Substitutions in a minibinder against a blue copper domain protein

The target is a blue (type 1) copper domain-containing protein from Pseudomonadota.

Target sequence: MRGTFRLNWERAVRDRGLLFLLAGALSMPAEAMAATYVVVIEQMRFEPPALTVTRGDRVVWVNKDLFPHTATADKKSFDSHDISPDASWSYVARDAGSYAYSCTLHPTMHAILNVR

Starting binder sequence: QNFSKEELLKIQKNMQEKLAAIRNFRANGKTGFSSPNAKGAEAKLAKMSEAETKEIAEIWEEQLREVAKMIQ

Predicted starting complex, target first:
Amino acid sequence: MRGTFRLNWERAVRDRGLLFLLAGALSMPAEAMAATYVVVIEQMRFEPPALTVTRGDRVVWVNKDLFPHTATADKKSFDSHDISPDASWSYVARDAGSYAYSCTLHPTMHAILNVR
Amino acid sequence: QNFSKEELLKIQKNMQEKLAAIRNFRANGKTGFSSPNAKGAEAKLAKMSEAETKEIAEIWEEQLREVAKMIQ
Repeated sequence: MRGTFRLNWERAVRDRGLLFLLAGALSMPAEAMAATYVVVIEQMRFEPPALTVTRGDRVVWVNKDLFPHTATADKKSFDSHDISPDASWSYVARDAGSYAYSCTLHPTMHAILNVR
Repeated sequence: QNFSKEELLKIQKNMQEKLAAIRNFRANGKTGFSSPNAKGAEAKLAKMSEAETKEIAEIWEEQLREVAKMIQ
């Protein structure tokens, strides 16, 4: 007894495609998700001293030092102002470029943020 | 950052005061600083060993030598 009522449900389930509905529910590609990066301020240094991120990513500076510090781009495209001890500052990198920055309180403290 | 010589001299004086505060804490248990930042620094220094506070002072001494080079 071929293919009248009972065989149709197995092929209908395949052909009606739970797979199709699952494939249609795909969210954004993983590379479209923003990431968060941490820069630690400690011992008069930015760690890491060079960081590369993608547009839309978030960078968080965490001050683990005894005194306030700043993360201030040389051309002022970003400026945290004073980051108190145990405080943090968050920045969303929106524009591609290479951003040298420093602490305006301590001129020996340099780093680079590269944004792709 | 381009710092003027005047700006670097002000920064140097401020860094010397902070190093003096670290050294004063090691000797006397207090920074001698009255600013709000000194309260945070004292709390953190109080959690450190003598070896750790010595290392911090040495880092600040090195940083001050680098600032002195920038001034000349």

Every structure and outcome here is predicted, and none comes from measurement.

The binder's loop residue Phe3 rests against target Thr104 and Pro107, while its Gly40, in helix 2, has no stable contact. Is F3R/G40Q a gain-of-affinity change? Yes, predicted affinity improves, and this candidate becomes the reference, the design that new candidates are built on and compared with. Arg3 stays against Pro107 and hydrogen-bonds to the Thr104 backbone, although binder Gln1 and Leu8 lose contacts. The new bond may help, but Gln40, despite finding no partner, could also stabilize its helix better than glycine.

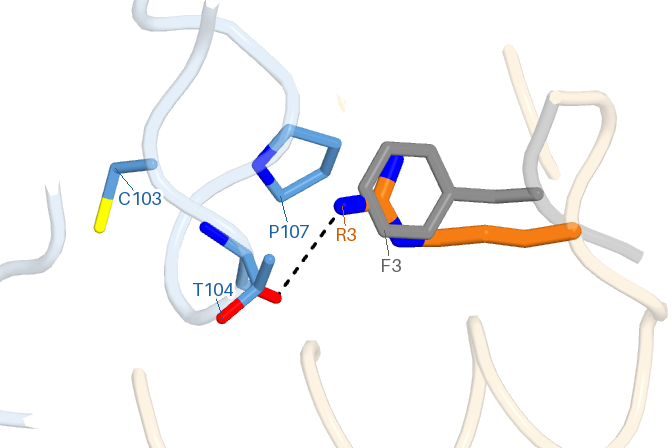
F3R beside target Thr104 and Pro107, with the old side chain gray, the new one orange and target residues blue. Throughout, dashed lines are the polar contacts of just the one model drawn; the text follows the consensus of the predictions, so the two can differ.

Binder Met15, in helix 1, touches target His106, and Ile59, in helix 3, lies against target Gln43 and Met44. What does M15Q/I59E do to binding? It greatly weakens predicted binding. No reliable complex emerges, possibly because polar side chains are poor replacements for these hydrophobic contacts.

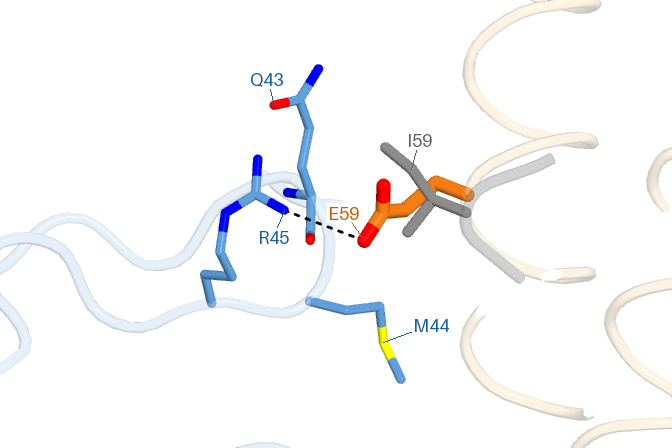
I59E near target Gln43, Met44 and Arg45.

In binder helix 3, Glu55 grazes target Gln43, and Trp60 sits against target Met44, Phe67 and His106. Would the E55K/W60R candidate be preferred over the reference for engaging the target? No, the reference is predicted to bind far better. The candidate's placement is uncertain. Putting a charge where a broad aromatic ring meets nonpolar side chains is a likely cause, though the charge reversal at 55 may contribute.

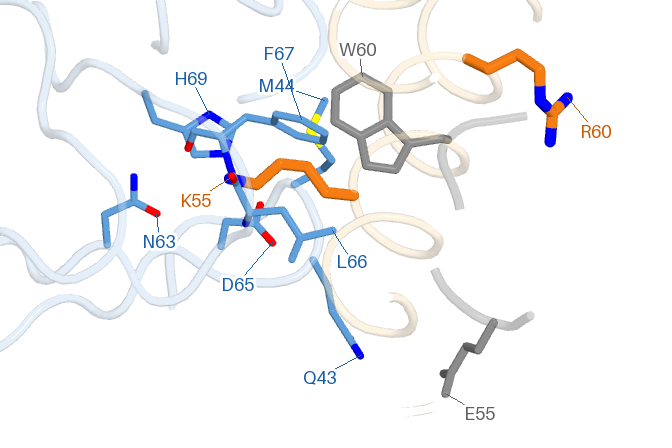
E55K/W60R overlaid on the reference pose, near target Gln43, Met44 and Phe67.

Binder Met15 contacts target His106, while Lys44, in helix 2, touches target Asp65 and Leu66 and forms a salt bridge with Asp86. Does M15S/K44Q improve binding? No, computed binding is much worse. There is no dependable pose to inspect, but serine probably lacks methionine's reach, and neutral glutamine cannot keep the salt bridge.

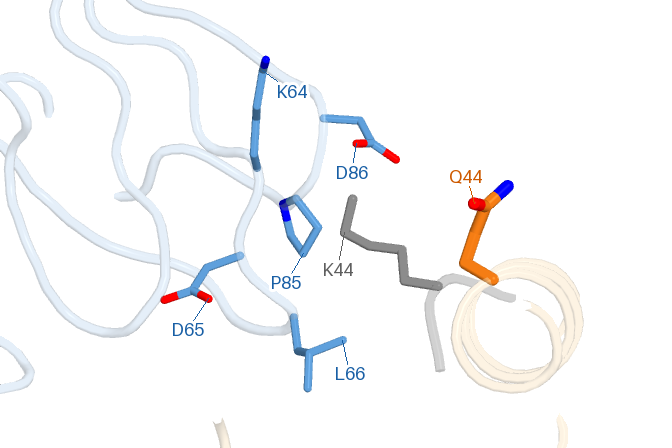
K44Q overlaid on the reference pose, near target Asp65, Leu66 and Asp86.

Asn37, in binder helix 2, meets target Pro68, and binder Trp60 spans target Met44, Phe67 and His106. Gain, loss or no change from N37A/W60M? A large predicted loss. Ala37 has no lasting contact and Met60 retains only Phe67, while binder Phe33 loses its hold on that ring. The smaller side chains seem to cover too little surface, despite new contacts from binder Glu55 and Glu66.

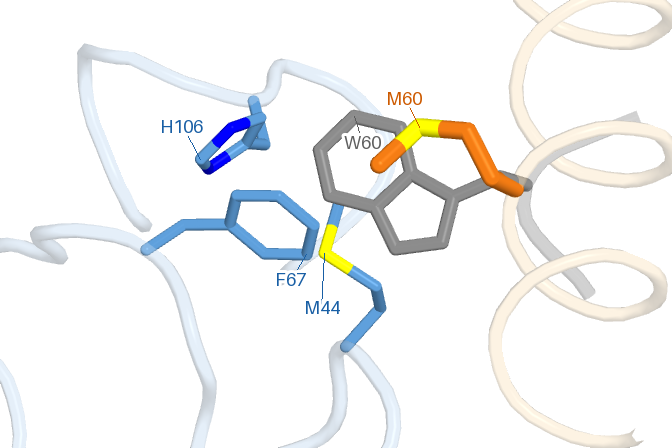
W60M with target Met44, Phe67 and His106.

Binder Ile11, in helix 1, leans on target Pro107, and the binder's loop residue Met48 just brushes target Leu66. Is I11Y/M48A a gain-of-affinity change? No, it sharply reduces predicted affinity. The binder cannot be placed with confidence. Tyrosine may be too bulky beside Pro107, although its effect cannot be separated from that of M48A.

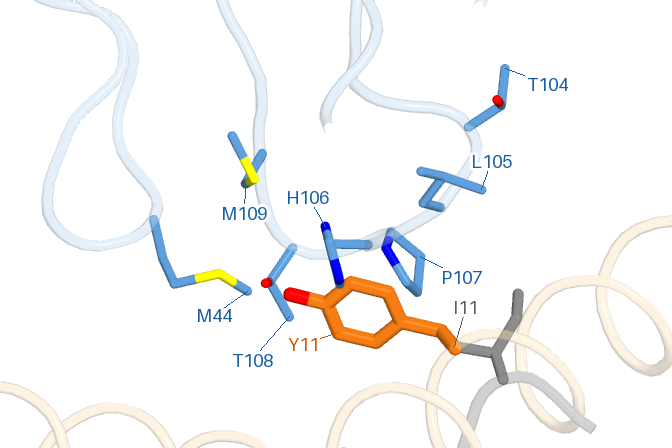
I11Y overlaid on the reference pose, near target Leu105, His106 and Pro107.

Binder Ala41, in helix 2, scarcely reaches target Leu66, while Met70, in helix 3, covers target Pro107 and Thr108. What does A41Y/M70S do to binding? It weakens modelled binding severely. No trustworthy arrangement results. Tyrosine could crowd the interface, and serine could leave the proline's nonpolar ring less covered.

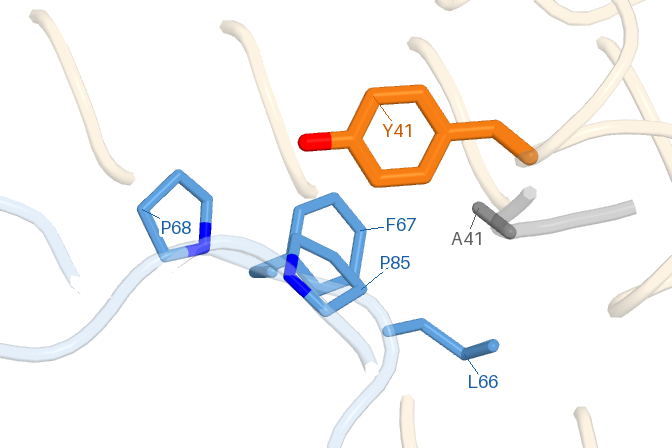
A41Y near target Leu66, Phe67, Pro68 and Pro85.

Binder Ile11 touches target Pro107, and Gln63, in helix 3, lies against target Met44 and Thr108, hydrogen-bonding to the latter. Would the I11L/Q63M candidate be preferred over the reference? No, the reference is expected to bind far better. The new contacts are unresolved. Leucine's different branching or methionine's shape may fit poorly, so hydrophobicity alone appears insufficient.

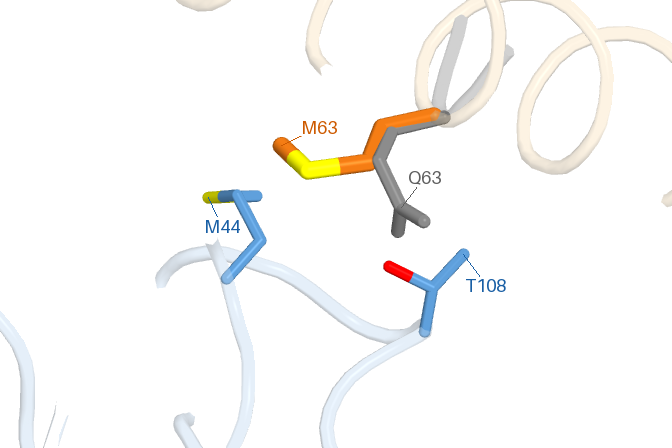
Q63M overlaid on the reference pose, beside target Met44 and Thr108.

With binder Ile11 against target Pro107 and binder Ala41 at the edge of target Leu66, does I11M/A41M improve binding? No, predicted binding is much worse. Met11 keeps Pro107, and Met41 reaches target Phe67. Binder Arg3 shifts its hydrogen bond to the backbone of target Cys103, while binder Ile22 and Phe33 lose Leu66 and Phe67, respectively. Met41 may disturb its neighbors, but contacts also form elsewhere, and the size of the loss is unexplained.

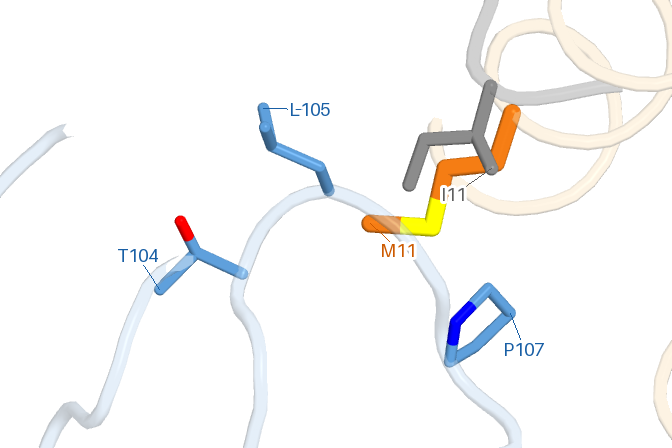
I11M with target Thr104, Leu105 and Pro107.

Binder Lys18, in helix 1, lies along target Phe67 and hydrogen-bonds to His106, while binder Met48 skims target Leu66. Gain, loss or no change from K18E/M48L? A predicted gain, and both substitutions enter the reference. Glu18 keeps lysine's interactions and also settles against His106, while Leu48 has no persistent contact. Binder Glu66 gains target Thr108, though binder Arg3 loses its hydrogen bond and Phe33 its contact. A carboxylate may suit the histidine better, but neither substitution is tested alone.

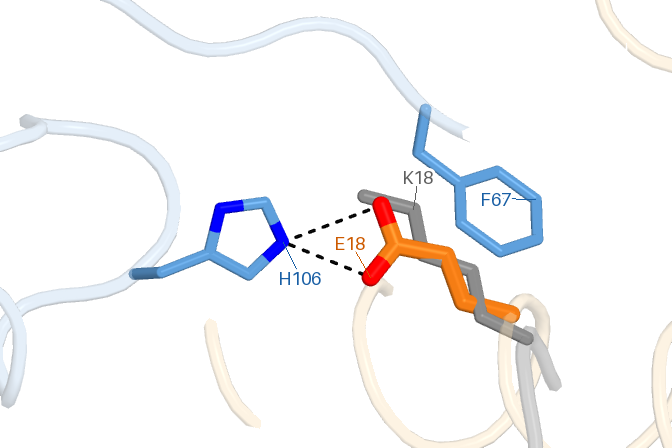
K18E beside target Phe67 and His106.

Binder Arg3 now touches only target Pro107, and Ile56, in helix 3, contacts target Leu66. Is R3F/I56A a gain-of-affinity change? Yes, computed affinity improves, making this the new reference. The restored Phe3 rests on target Thr104 and Pro107, while Ala56 hardly reaches Leu66. The ring may serve better than an arginine lacking its hydrogen bond, and alanine may favor the helix or ease crowding.

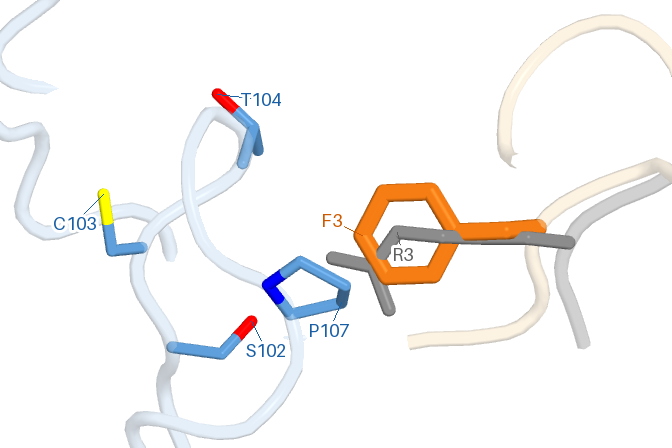
R3F near target Thr104 and Pro107.

The binder's terminal Gln1 hydrogen-bonds with target Thr72, Ala73, Asp74, Lys76 and Ser102, and its Gln63 touches target Met44 and hydrogen-bonds to Thr108. What does Q1R/Q63V do to binding? Nothing notable; predicted binding holds steady, and the reference stays. Arg1 keeps only Asp74 and sits near the like charge of Lys76. Val63 contacts Met44 and Thr108 without a hydrogen bond, suggesting that this bond is dispensable, unless the substitutions offset each other.

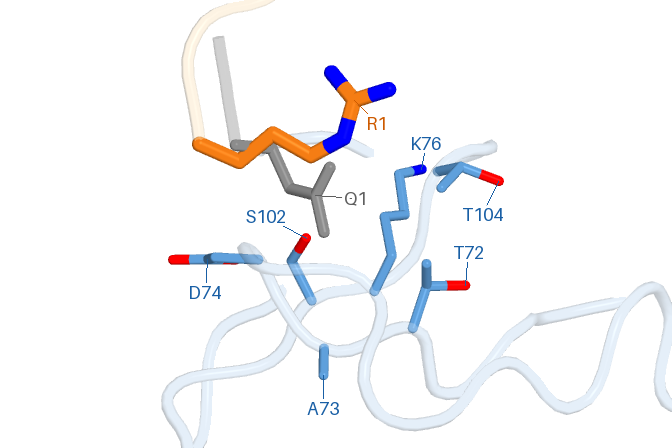
Q1R near target Asp74, Lys76 and Ser102.

Binder Ala21, in helix 1, lightly touches target Phe67, and binder Asn37 meets target Pro68. Would the A21S/N37V candidate be preferred over the reference? No; neither is predicted to bind notably better, so the reference stands. Both new side chains contact Phe67, and Val37 keeps Pro68. Extra contact with this already surrounded ring apparently adds little.

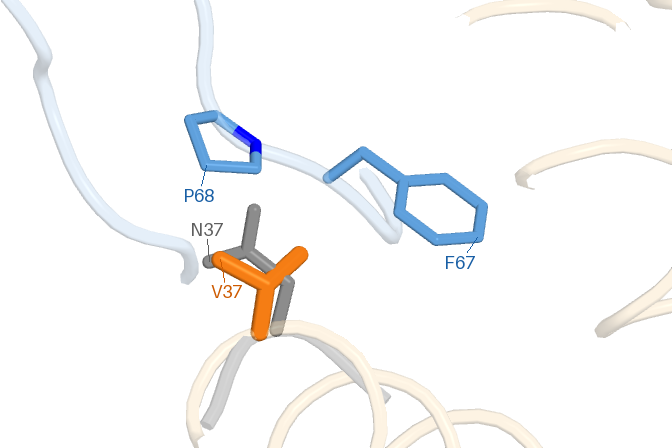
N37V beside target Phe67 and Pro68.

Binder Ile11 still rests on target Pro107, and binder Ala41 now meets target Phe67. Does I11M/A41L improve binding? No, it is roughly neutral in the prediction and is not kept. Met11 extends along target Thr104 through Pro107, and Leu41 touches target Leu66 and Phe67. These gains may be offset as binder Ile22 loses Leu66 and binder Lys44 loses target Asp65. The contrast with I11M/A41M points to Met41 as the earlier problem, although the reference has since changed.

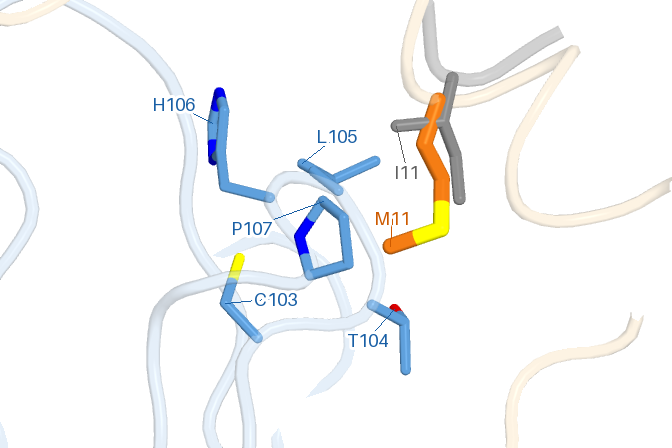
I11M alongside target Thr104, Leu105, His106 and Pro107.

Binder Leu45, in helix 2, sits against target Leu66, and Glu66, in binder helix 3, against target Thr108. Gain, loss or no change from L45W/E66H? A large computed loss. Both positions keep their partners, and Trp45 adds target Phe67. Other contacts form too, but binder Ile22, Gln40 and Ile59 lose target Leu66, Pro85 and Met44, respectively. The bulky tryptophan may unsettle the fit, and removing glutamate's charge could also matter.

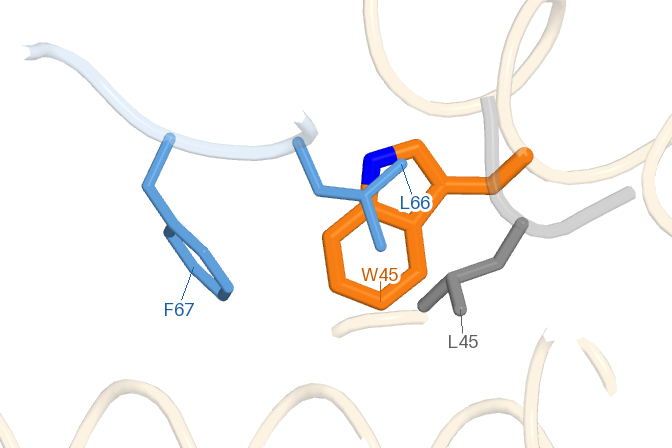
L45W beside target Leu66 and Phe67.

Binder Ile59 contacts target Gln43 and Met44, while binder Gln63 touches Met44 and hydrogen-bonds to target Thr108. Is I59Q/Q63L a gain-of-affinity change? No, predicted affinity falls steeply. Gln59 hydrogen-bonds to the Gln43 backbone but leaves Met44, and Leu63 keeps both neighbors without the hydrogen bond. Since the Val63 candidate tolerates losing that bond, reduced hydrophobic contact at 59 is a plausible cause, though leucine may also fit poorly.

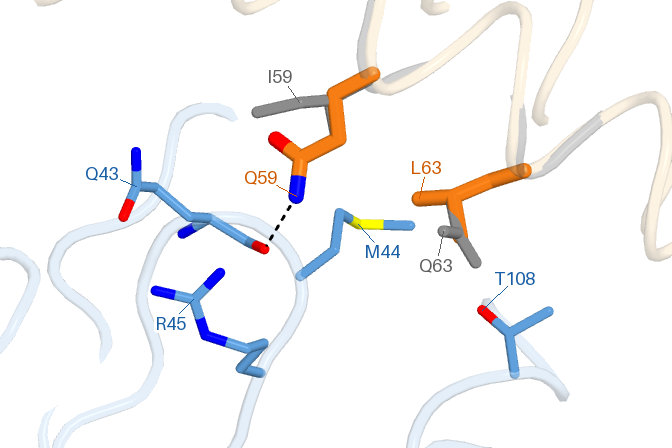
I59Q/Q63L near target Gln43, Met44 and Thr108, with the old binder overlaid on the new pose.

Binder Glu18 engages target Phe67 and His106, and binder Gln63 engages target Met44 and Thr108, each combining close contact with hydrogen bonding. What does E18F/Q63Y do to binding? It greatly weakens predicted binding. No convincing complex forms, perhaps because the rigid rings crowd the interface and phenylalanine cannot replace the hydrogen bond to His106.

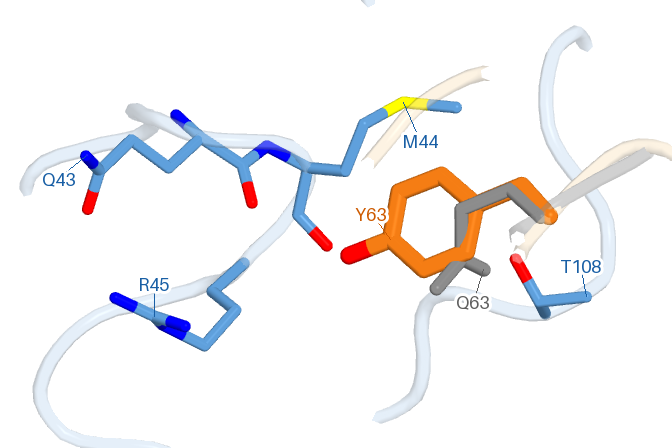
Q63Y overlaid on the reference pose, near target Met44 and Thr108.

The best design overall is the reference established by R3F/I56A. It differs from the start by K18E/G40Q/M48L/I56A and is predicted to bind far better, with a confidently modelled interface.

Final binder sequence: QNFSKEELLKIQKNMQEELAAIRNFRANGKTGFSSPNAKQAEAKLAKLSEAETKEAAEIWEEQLREVAKMIQ

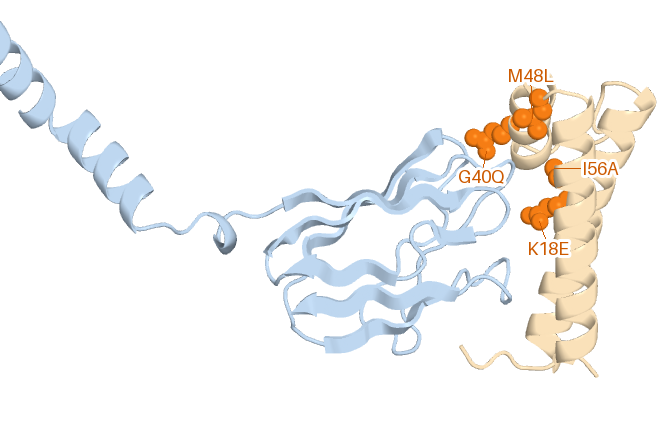
The whole final complex, with the target pale blue, the binder pale orange and side chains that differ from the start as orange spheres.

What does this target want from a binder? The predictions favor close hydrophobic cover of its loops. Binder Ile59 and Trp60 meet target Met44; binder Ile22, Ala41, Leu45 and Trp60 surround the patch of target Leu66 and Phe67; and binder Phe3, Ile11, Met15, Val67 and Met70 cover the loop bearing target His106 and Pro107. Polar partners complete the fit: binder Glu18 with target His106, binder Lys44 with target Asp86, and binder Gln63 with target Thr108. Binder Gln40, Leu48 and Ala56 accompany gains, though their separate contributions are unknown.

The predictions tolerate some variation, including Arg1, Met11, Ser21, Val37, Leu41 and Val63 in the binder. They disfavor candidates that replace Trp60, put polar residues at 15, 59 or 70, neutralize Lys44, add large aromatic rings at 11, 18, 41, 45 or 63, or use methionine or leucine at 63. Because the substitutions come in pairs, each warning is an inference. Throughout, added contacts alone are a poor guide to predicted affinity.